# Reshaping a nanobody against a dehydrogenase domain

The surface this nanobody covers is a largely hydrophobic patch, formed by strands, loops and one side of a helix, with an arginine at its edge. It belongs to a 6-phosphogluconate dehydrogenase NADP-binding domain-containing protein from Pseudomonadota.

Target sequence: MPRVAFIGLGRMGHGMAGRYLDAGFTVTLWNRSKAKAEDLIARGATWATSPEDAAIDADAVVTMVADDGASRAVWLGPKGAAKTAKAGTIAIECSTVSYDHVREMGRELNARGLIYVDCP

Starting nanobody: QVQLQESGGGLVQAGGSLRLSCAASGGTRIIFAMAWFRQAPGKAREFAAGIRSVGGKTDYEDSVKGRFTISRDNAKNTMYLQMNSLKPEDTAVYYCAAKGLWSIDGDRDEGEYAYWGKGTQVTVSS

Modelled complex:
């Protein structure tokens, strides 16, 4: 079963991560607060210490975070997912972010060999 | 991006068979599920059959179950719909649709499908 790294466990992100588990994905979680992940971990998800750690061996990385700045931090920050995501990894932006942010992230992540998609 | 091309439509007598194909290209790694939707004259477009890329799970609308078989050839990135025991009521434009890895629920909901073919006409005469 494919491996998904799920980054961001706000109300909507927590629900979506649960649906990935229900669909049979192997799920690795990261969130700023681990407490929001505990029930998902009990359901078989794996906790990661950072977005960088979560992206190790992921087939896809899904982000659902609050804004442009949070999105940039989890992708391209010092412990960002882009540091470890292998070329060909699917990068799925499901965060509520600006159009300009999506264009900028697409340029930067595609340049690193990732397949960046904006979640409709 | 993902592009879908249907083929195999045509005119067939009631009781006959037809096989539809949907070739997917352009970034197909993002596809979670593919489906056939159909639109009969004067009616809303509705789900007919679907197949998940992950796990290969199939689903059928009740009126086609037992008569239609959906399948996938991973090597060709092609989905098929084998339609047997065709009835005039099966007359419709058949659309191939695909949804991405971000849409893992609502497999029968056309709103979950981001990618669509142009459709292929199936006409079943009595």
């Amino acid at each position: 079963m494919p491996r998904v790294a799920f980054i961001g466990l706000g109300r909507m992100g927590h629900g979506m991560a649960g649906r990935y588990l229900d669909a049979g994905f192997t799920v690795t979680l990261w969130n700023r607060s681990k407490a929001k992940a505990e029930d998902l971990i009990a359901r078989g998800a794996t906790w990661a210490t950072s977005p960088e750690d979560a992206a190790i061996d992921a087939d896809a990385v899904v982000t659902m975070v609050a804004d442009d700045g949070a999105s940039r931090a989890v992708w391209l920050g010092p412990k960002g997912a882009a540091k470890t995501a292998k070329a060909g990894t699917i990068a799925i932006e499901c965060s509520t972010v600006s159009y300009d942010h999506v264009r900028e992230m697409g340029r930067e992540l595609n340049a690193r060999g990732l397949i960046y998609v904006d979640c409709p | 991006q993902v592009q879908l091309q249907e083929s195999g439509g045509g005119l067939v007598q009631a009781g006959g068979s037809l096989r539809l194909s949907c070739a997917a290209s352009g970034g197909t790694r993002i596809i979670f599920a593919m489906a056939w939707f159909r639109q009969a004259p004067g009616k809303a477009r509705e789900f007919a059959a679907g197949i998940r890329s992950v796990g290969g799970k199939t689903d059928y609308e009740d009126s086609v179950k037992g008569r239609f078989t959906i399948s996938r050839d991973n090597a060709k990135n092609t989905m098929y719909l084998q339609m047997n025991s065709l009835k005039p009521e099966d007359t419709a434009v058949y659309y191939c649709a695909a949804k991405g890895l971000w849409s893992i629920d609502g497999d029968r909901d056309e709103g979950e499908y981001a990618y669509w073919g142009k459709g292929t006409q199936v006409t079943v005469s009595s």

Every structure and change in binding here is computed, not measured. Numbering runs sequentially along each chain, with no antibody scheme.

At the start, the binder's CDR3 sets L101 against target F25 and I92, W102 against V117, C119 and P120, and I104 against R19, Y20 and A23. Binder D105 forms a salt bridge with target R19. In CDR1, R29 hydrogen-bonds to the backbone of target G88, while I30 and F32 meet target I90 and F25 respectively. CDR2 places V54 on target P2.

## I30S, L101F and D109N

This mutant is predicted to gain affinity and becomes the working design. F101 keeps the backbone hydrogen bond to target Y20 and the contact with F25, but trades I92 for P2. S30 still meets target I90, and position 109 makes no lasting contact. Binder F32 and V54 pick up target A23 and G24, while R29 loses its hydrogen bond and W102 leaves target C119 and P120. An aromatic ring plausibly suits proline and phenylalanine neighbours, though no single substitution can take the credit.

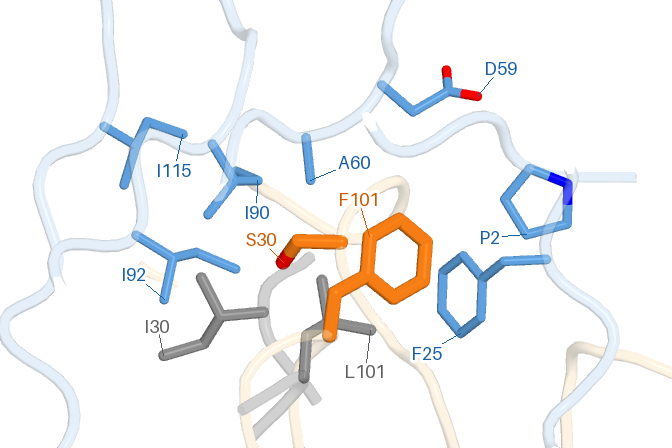
L101F and I30S, with old side chains gray, new ones orange, and target residues including P2, F25 and I90 blue. Each close-up shows one of several predicted models, with close polar atoms joined by dashes; the text follows the consensus of the predictions, so the two can differ.

## R29N, V54L and I104S

With these substitutions, the nanobody is expected to bind far more loosely. It cannot be placed reliably, so only the old contacts guide us. Serine probably gives up much of I104's hydrophobic contact with the target helix, and leucine may crowd the spot where V54 meets target P2, G24 and F25.

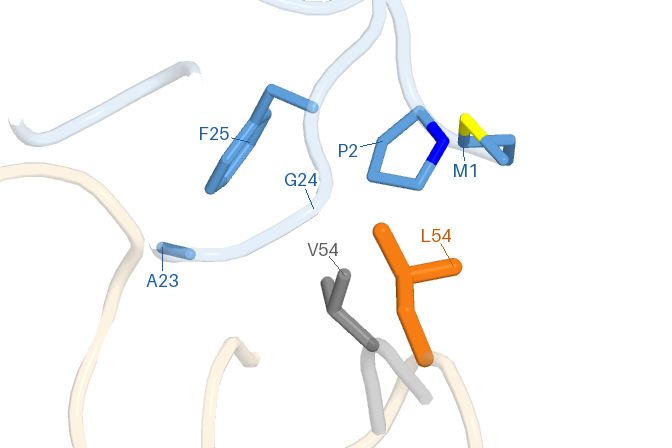
V54L, laid onto the earlier pose, beside target P2, G24 and F25.

## R29E, S30L, F101Y and D105L

Introduce these four and you get a steep decline in predicted binding, with no dependable structure. D105L removes the charge that pairs with target R19, R29E could bring an acid near target D59, and F101Y adds a hydroxyl in nonpolar surroundings. Any of them might contribute.

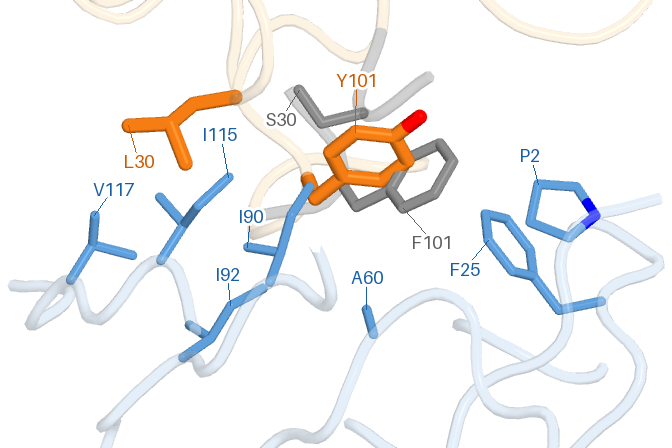
F101Y and S30L near target P2, F25 and I90.

## W102G and I104L

Built from the working design, this mutant is modelled as much the weaker binder. W102 lies across target I90, I92 and V117, whereas glycine only grazes the surface. L104 retains target R19 and Y20 but loses A23 and F25. Lost hydrophobic burial is the likely cost, and a new contact between binder F101 and target A60 does not compensate.

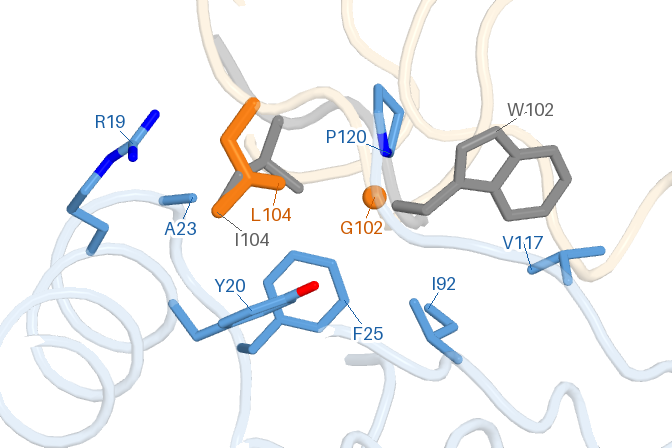
I104L and W102G with target R19, Y20, I92 and V117.

## F32R, V54A, I104M and D105Q

Once these are introduced, the computed interaction weakens sharply and the binding geometry becomes uncertain. Arginine puts a charge where F32 rests against target A23 and F25, while the substitutions at 54 and 104 alter two more of F25's partners. The salt bridge also goes, so the causes are entangled.

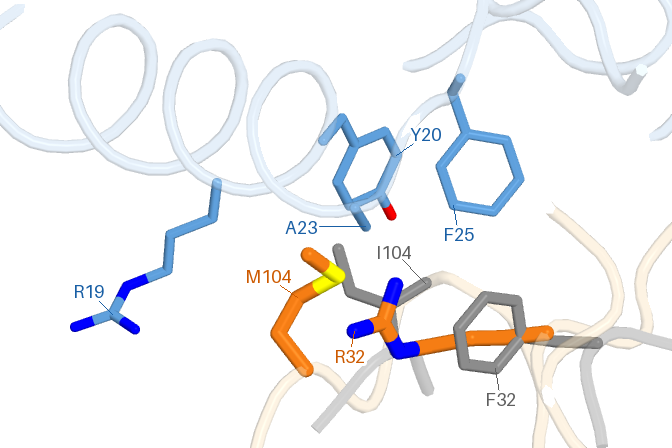
I104M and F32R beside target R19, Y20, A23 and F25.

## S30G and F32Q

This mutant loses a great deal of predicted affinity and has no trustworthy placement. Polar glutamine is probably a poor substitute for the ring against target A23 and F25. Glycine removes the side chain next to target I90 and may also loosen CDR1.

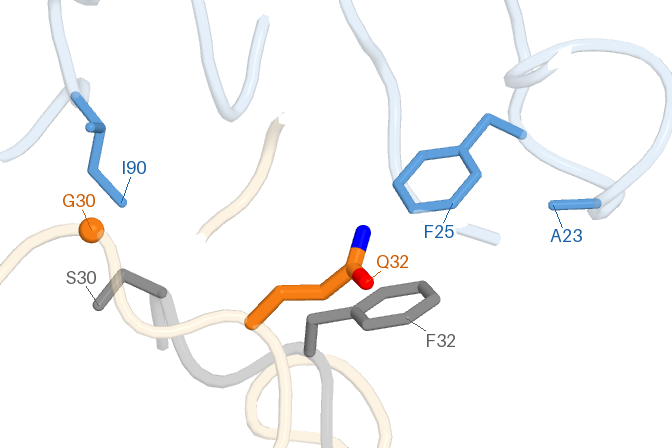
F32Q and S30G with target A23, F25 and I90.

## S30L, T58I, F101L and G106D

With this set, the nanobody is predicted to bind about as before, so the working design stands. L30 reaches target V117 as well as I90, while L101 keeps target Y20 and F25 but lets go of P2. Binder R29 and W102 recover starting contacts, V54 loses target G24, and positions 58 and 106 have no steady partner. The trades may cancel, and leucine appears acceptable at both 30 and 101 in this combination.

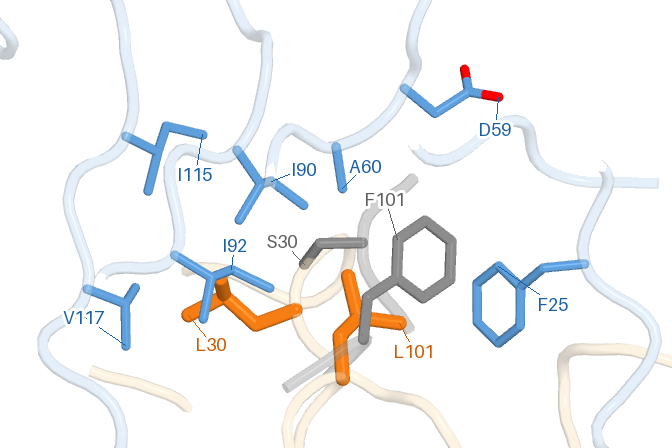
F101L and S30L near target F25, I90 and V117.

## V54A and F101Y

Make this pair of substitutions and predicted binding falls a long way, leaving no credible pose. Alanine offers less surface than valine to target P2, G24 and F25. Tyrosine may bury an unpaired hydroxyl near target P2 and F25, so both could disturb the same patch.

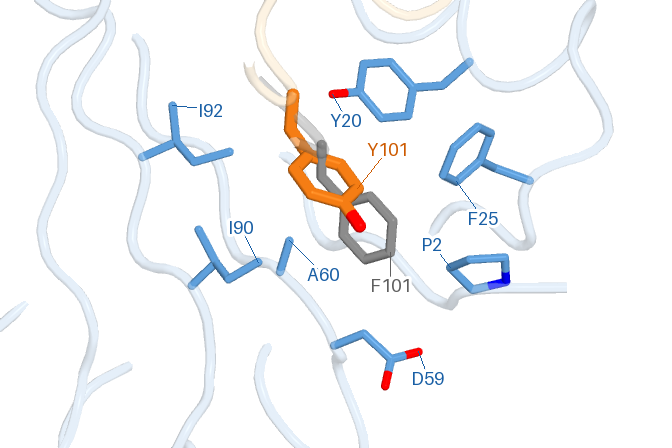
F101Y among target P2, Y20, F25 and A60.

## R29Y, R52K, F101Y and D105E

Against the working design, this mutant is by far the weaker binder in prediction, and its position is unresolved. The two binder arginines only brush target D59 and A23, and glutamate preserves the charge facing target R19. Suspicion therefore falls again on F101Y, although it has not been isolated.

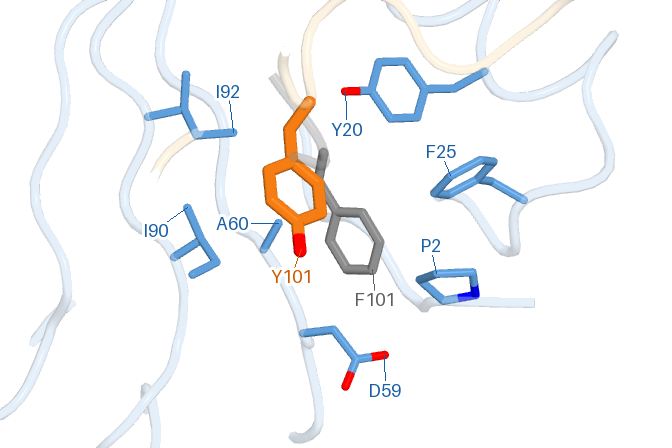
F101Y with target P2, F25, D59 and I92.

## S53A and I104V

With these two in place, the modelled interaction weakens greatly, and no reliable complex emerges. S53 has no persistent target contact, whereas I104 spans target R19, Y20, A23 and F25. Valine may be too short for that job, though an indirect effect through CDR2 remains possible.

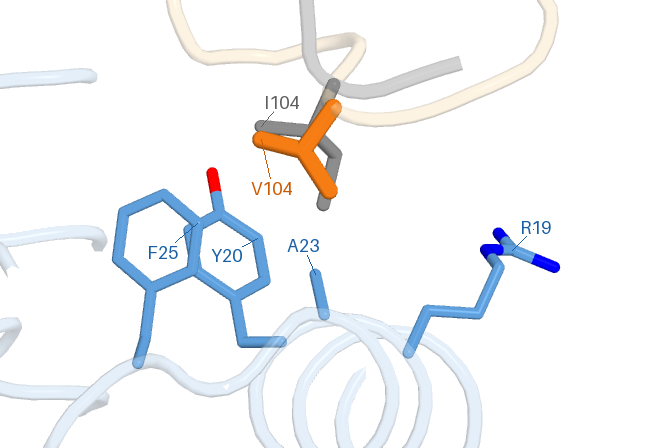
I104V beside target R19, Y20, A23 and F25.

## S103N, D105Q, G106D and E112K

This mutant gains predicted affinity, and all four substitutions carry forward. Q105 lies against target R19 in place of the salt bridge, so that charge pair appears dispensable here. The other three positions make no stable target contact before or after, and binder I104 loses target A23. These contacts do not explain the gain.

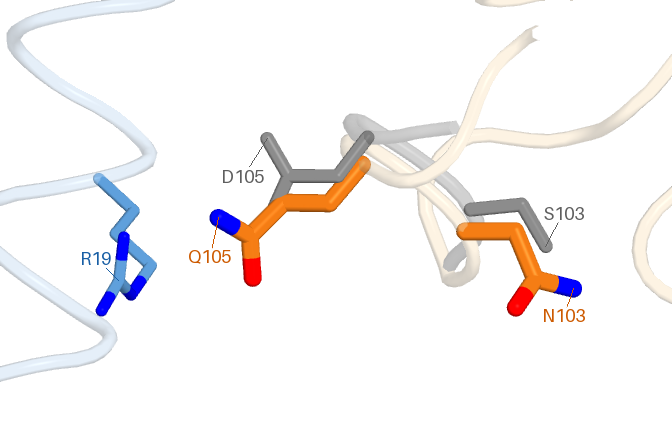
D105Q and S103N with target R19.

## S53F and A114D

With this pair, the nanobody is expected to bind more tightly, and both join the working design. Neither position 53 in CDR2 nor 114 in CDR3 steadily touches the target, with either side chain. An effect on loop conformation is conceivable, but the contacts offer no explanation.

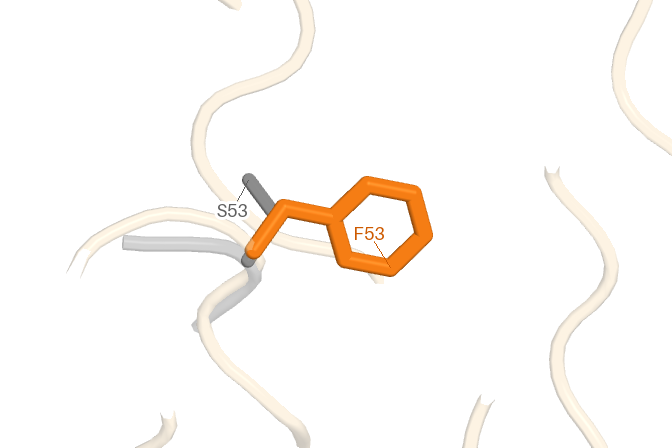
S53F, with no target residue close enough to be drawn.

## R29H, F101V, W102L and I104K

Introduce these and you get a large drop in computed binding, with no convincing placement. Valine and leucine shrink the aromatic side chains that cover target P2, F25, I90, I92 and V117. Lysine at 104 would also bring a positive charge beside target R19, plausibly adding repulsion to poorer packing.

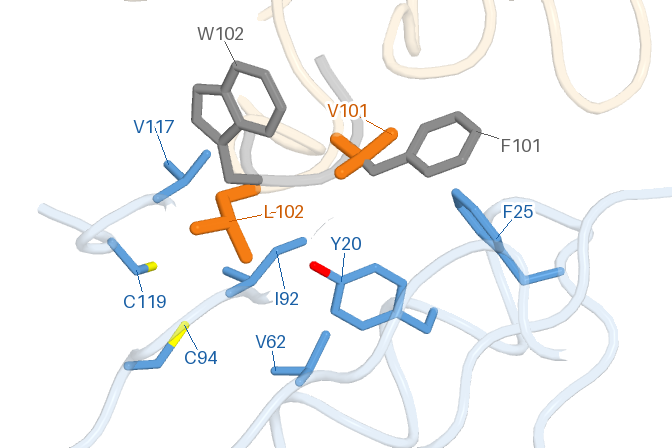
W102L and F101V, laid onto the earlier pose, near target Y20, F25, I92 and V117.

## R52M and Q105W

Made from the working design, this mutant is predicted to be the weaker binder. M52 settles against target A23, and W105 contacts target M16 and R19 but lacks the hydrogen bond that Q105 now makes to R19. Binder R29 gains polar contacts with target M1 and D59, and F32 reaches target R19. However, binder S30, F101 and I104 lose target I90, P2 and F25 respectively, suggesting that gains at the rim come at the centre's expense.

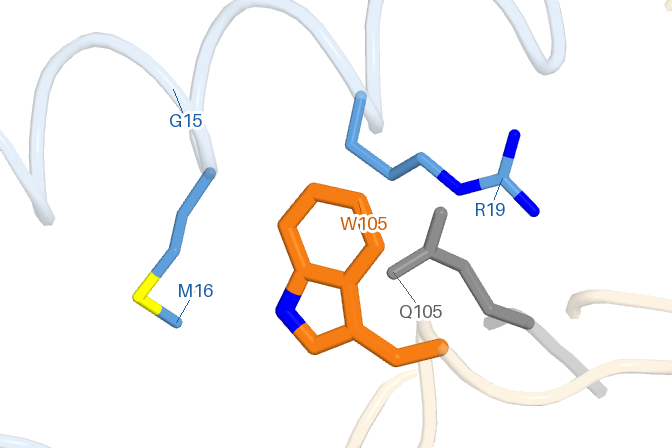
Q105W beside target G15, M16 and R19.

## S30G, F101L and I104F

Once these are made, the predicted interaction weakens severely and the pose is uncertain. Leucine at 101 is tolerated in earlier designs, so the likelier causes are a bulky ring at 104 against target R19, Y20 and F25, or glycine at 30 beside target I90.

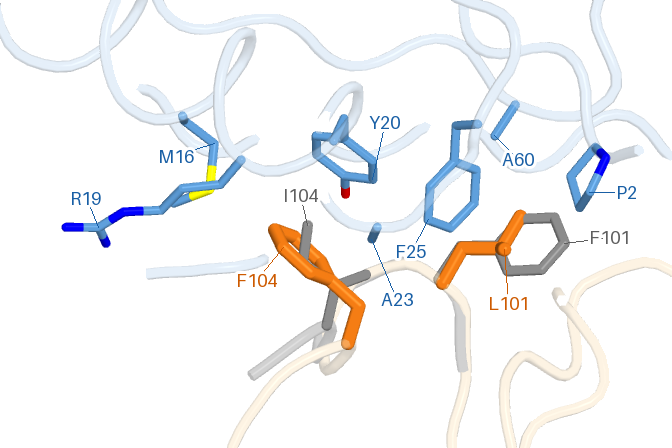
F101L and I104F near target P2, R19, Y20 and F25.

## The resulting design

The best design carries I30S, S53F, L101F, S103N, D105Q, G106D, D109N, E112K and A114D. It is predicted to bind far better than the starting nanobody, with a confidently modelled interface.

Final sequence: QVQLQESGGGLVQAGGSLRLSCAASGGTRSIFAMAWFRQAPGKAREFAAGIRFVGGKTDYEDSVKGRFTISRDNAKNTMYLQMNSLKPEDTAVYYCAAKGFWNIQDDRNEGKYDYWGKGTQVTVSS

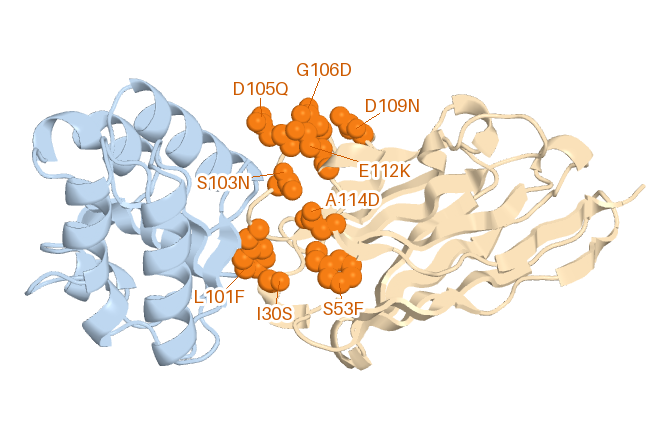
The whole final complex, with the target pale blue, the binder pale orange and side chains that differ from the start as orange spheres.

The predictions favor a closely fitted hydrophobic cluster around target F25, made of binder F32, V54, F101 and I104, with W102 covering target I90, I92 and V117. Position 101 takes phenylalanine or, in some settings, leucine, with its backbone hydrogen-bonded to target Y20. Serine or leucine at 30 can meet target I90, and glutamine at 105 can engage target R19 without a negative charge.

They disfavor mutants carrying polar replacements for F32, a resized V54, a smaller residue at 102, tyrosine at 101 or glycine at 30. Every mutant that replaces I104, even conservatively, fares far worse, as does every one that replaces the lightly engaged R29. Because substitutions always come in groups, these preferences are inferences. On balance, the predictions favor keeping the shape of the hydrophobic centre and exploring the loop positions around it.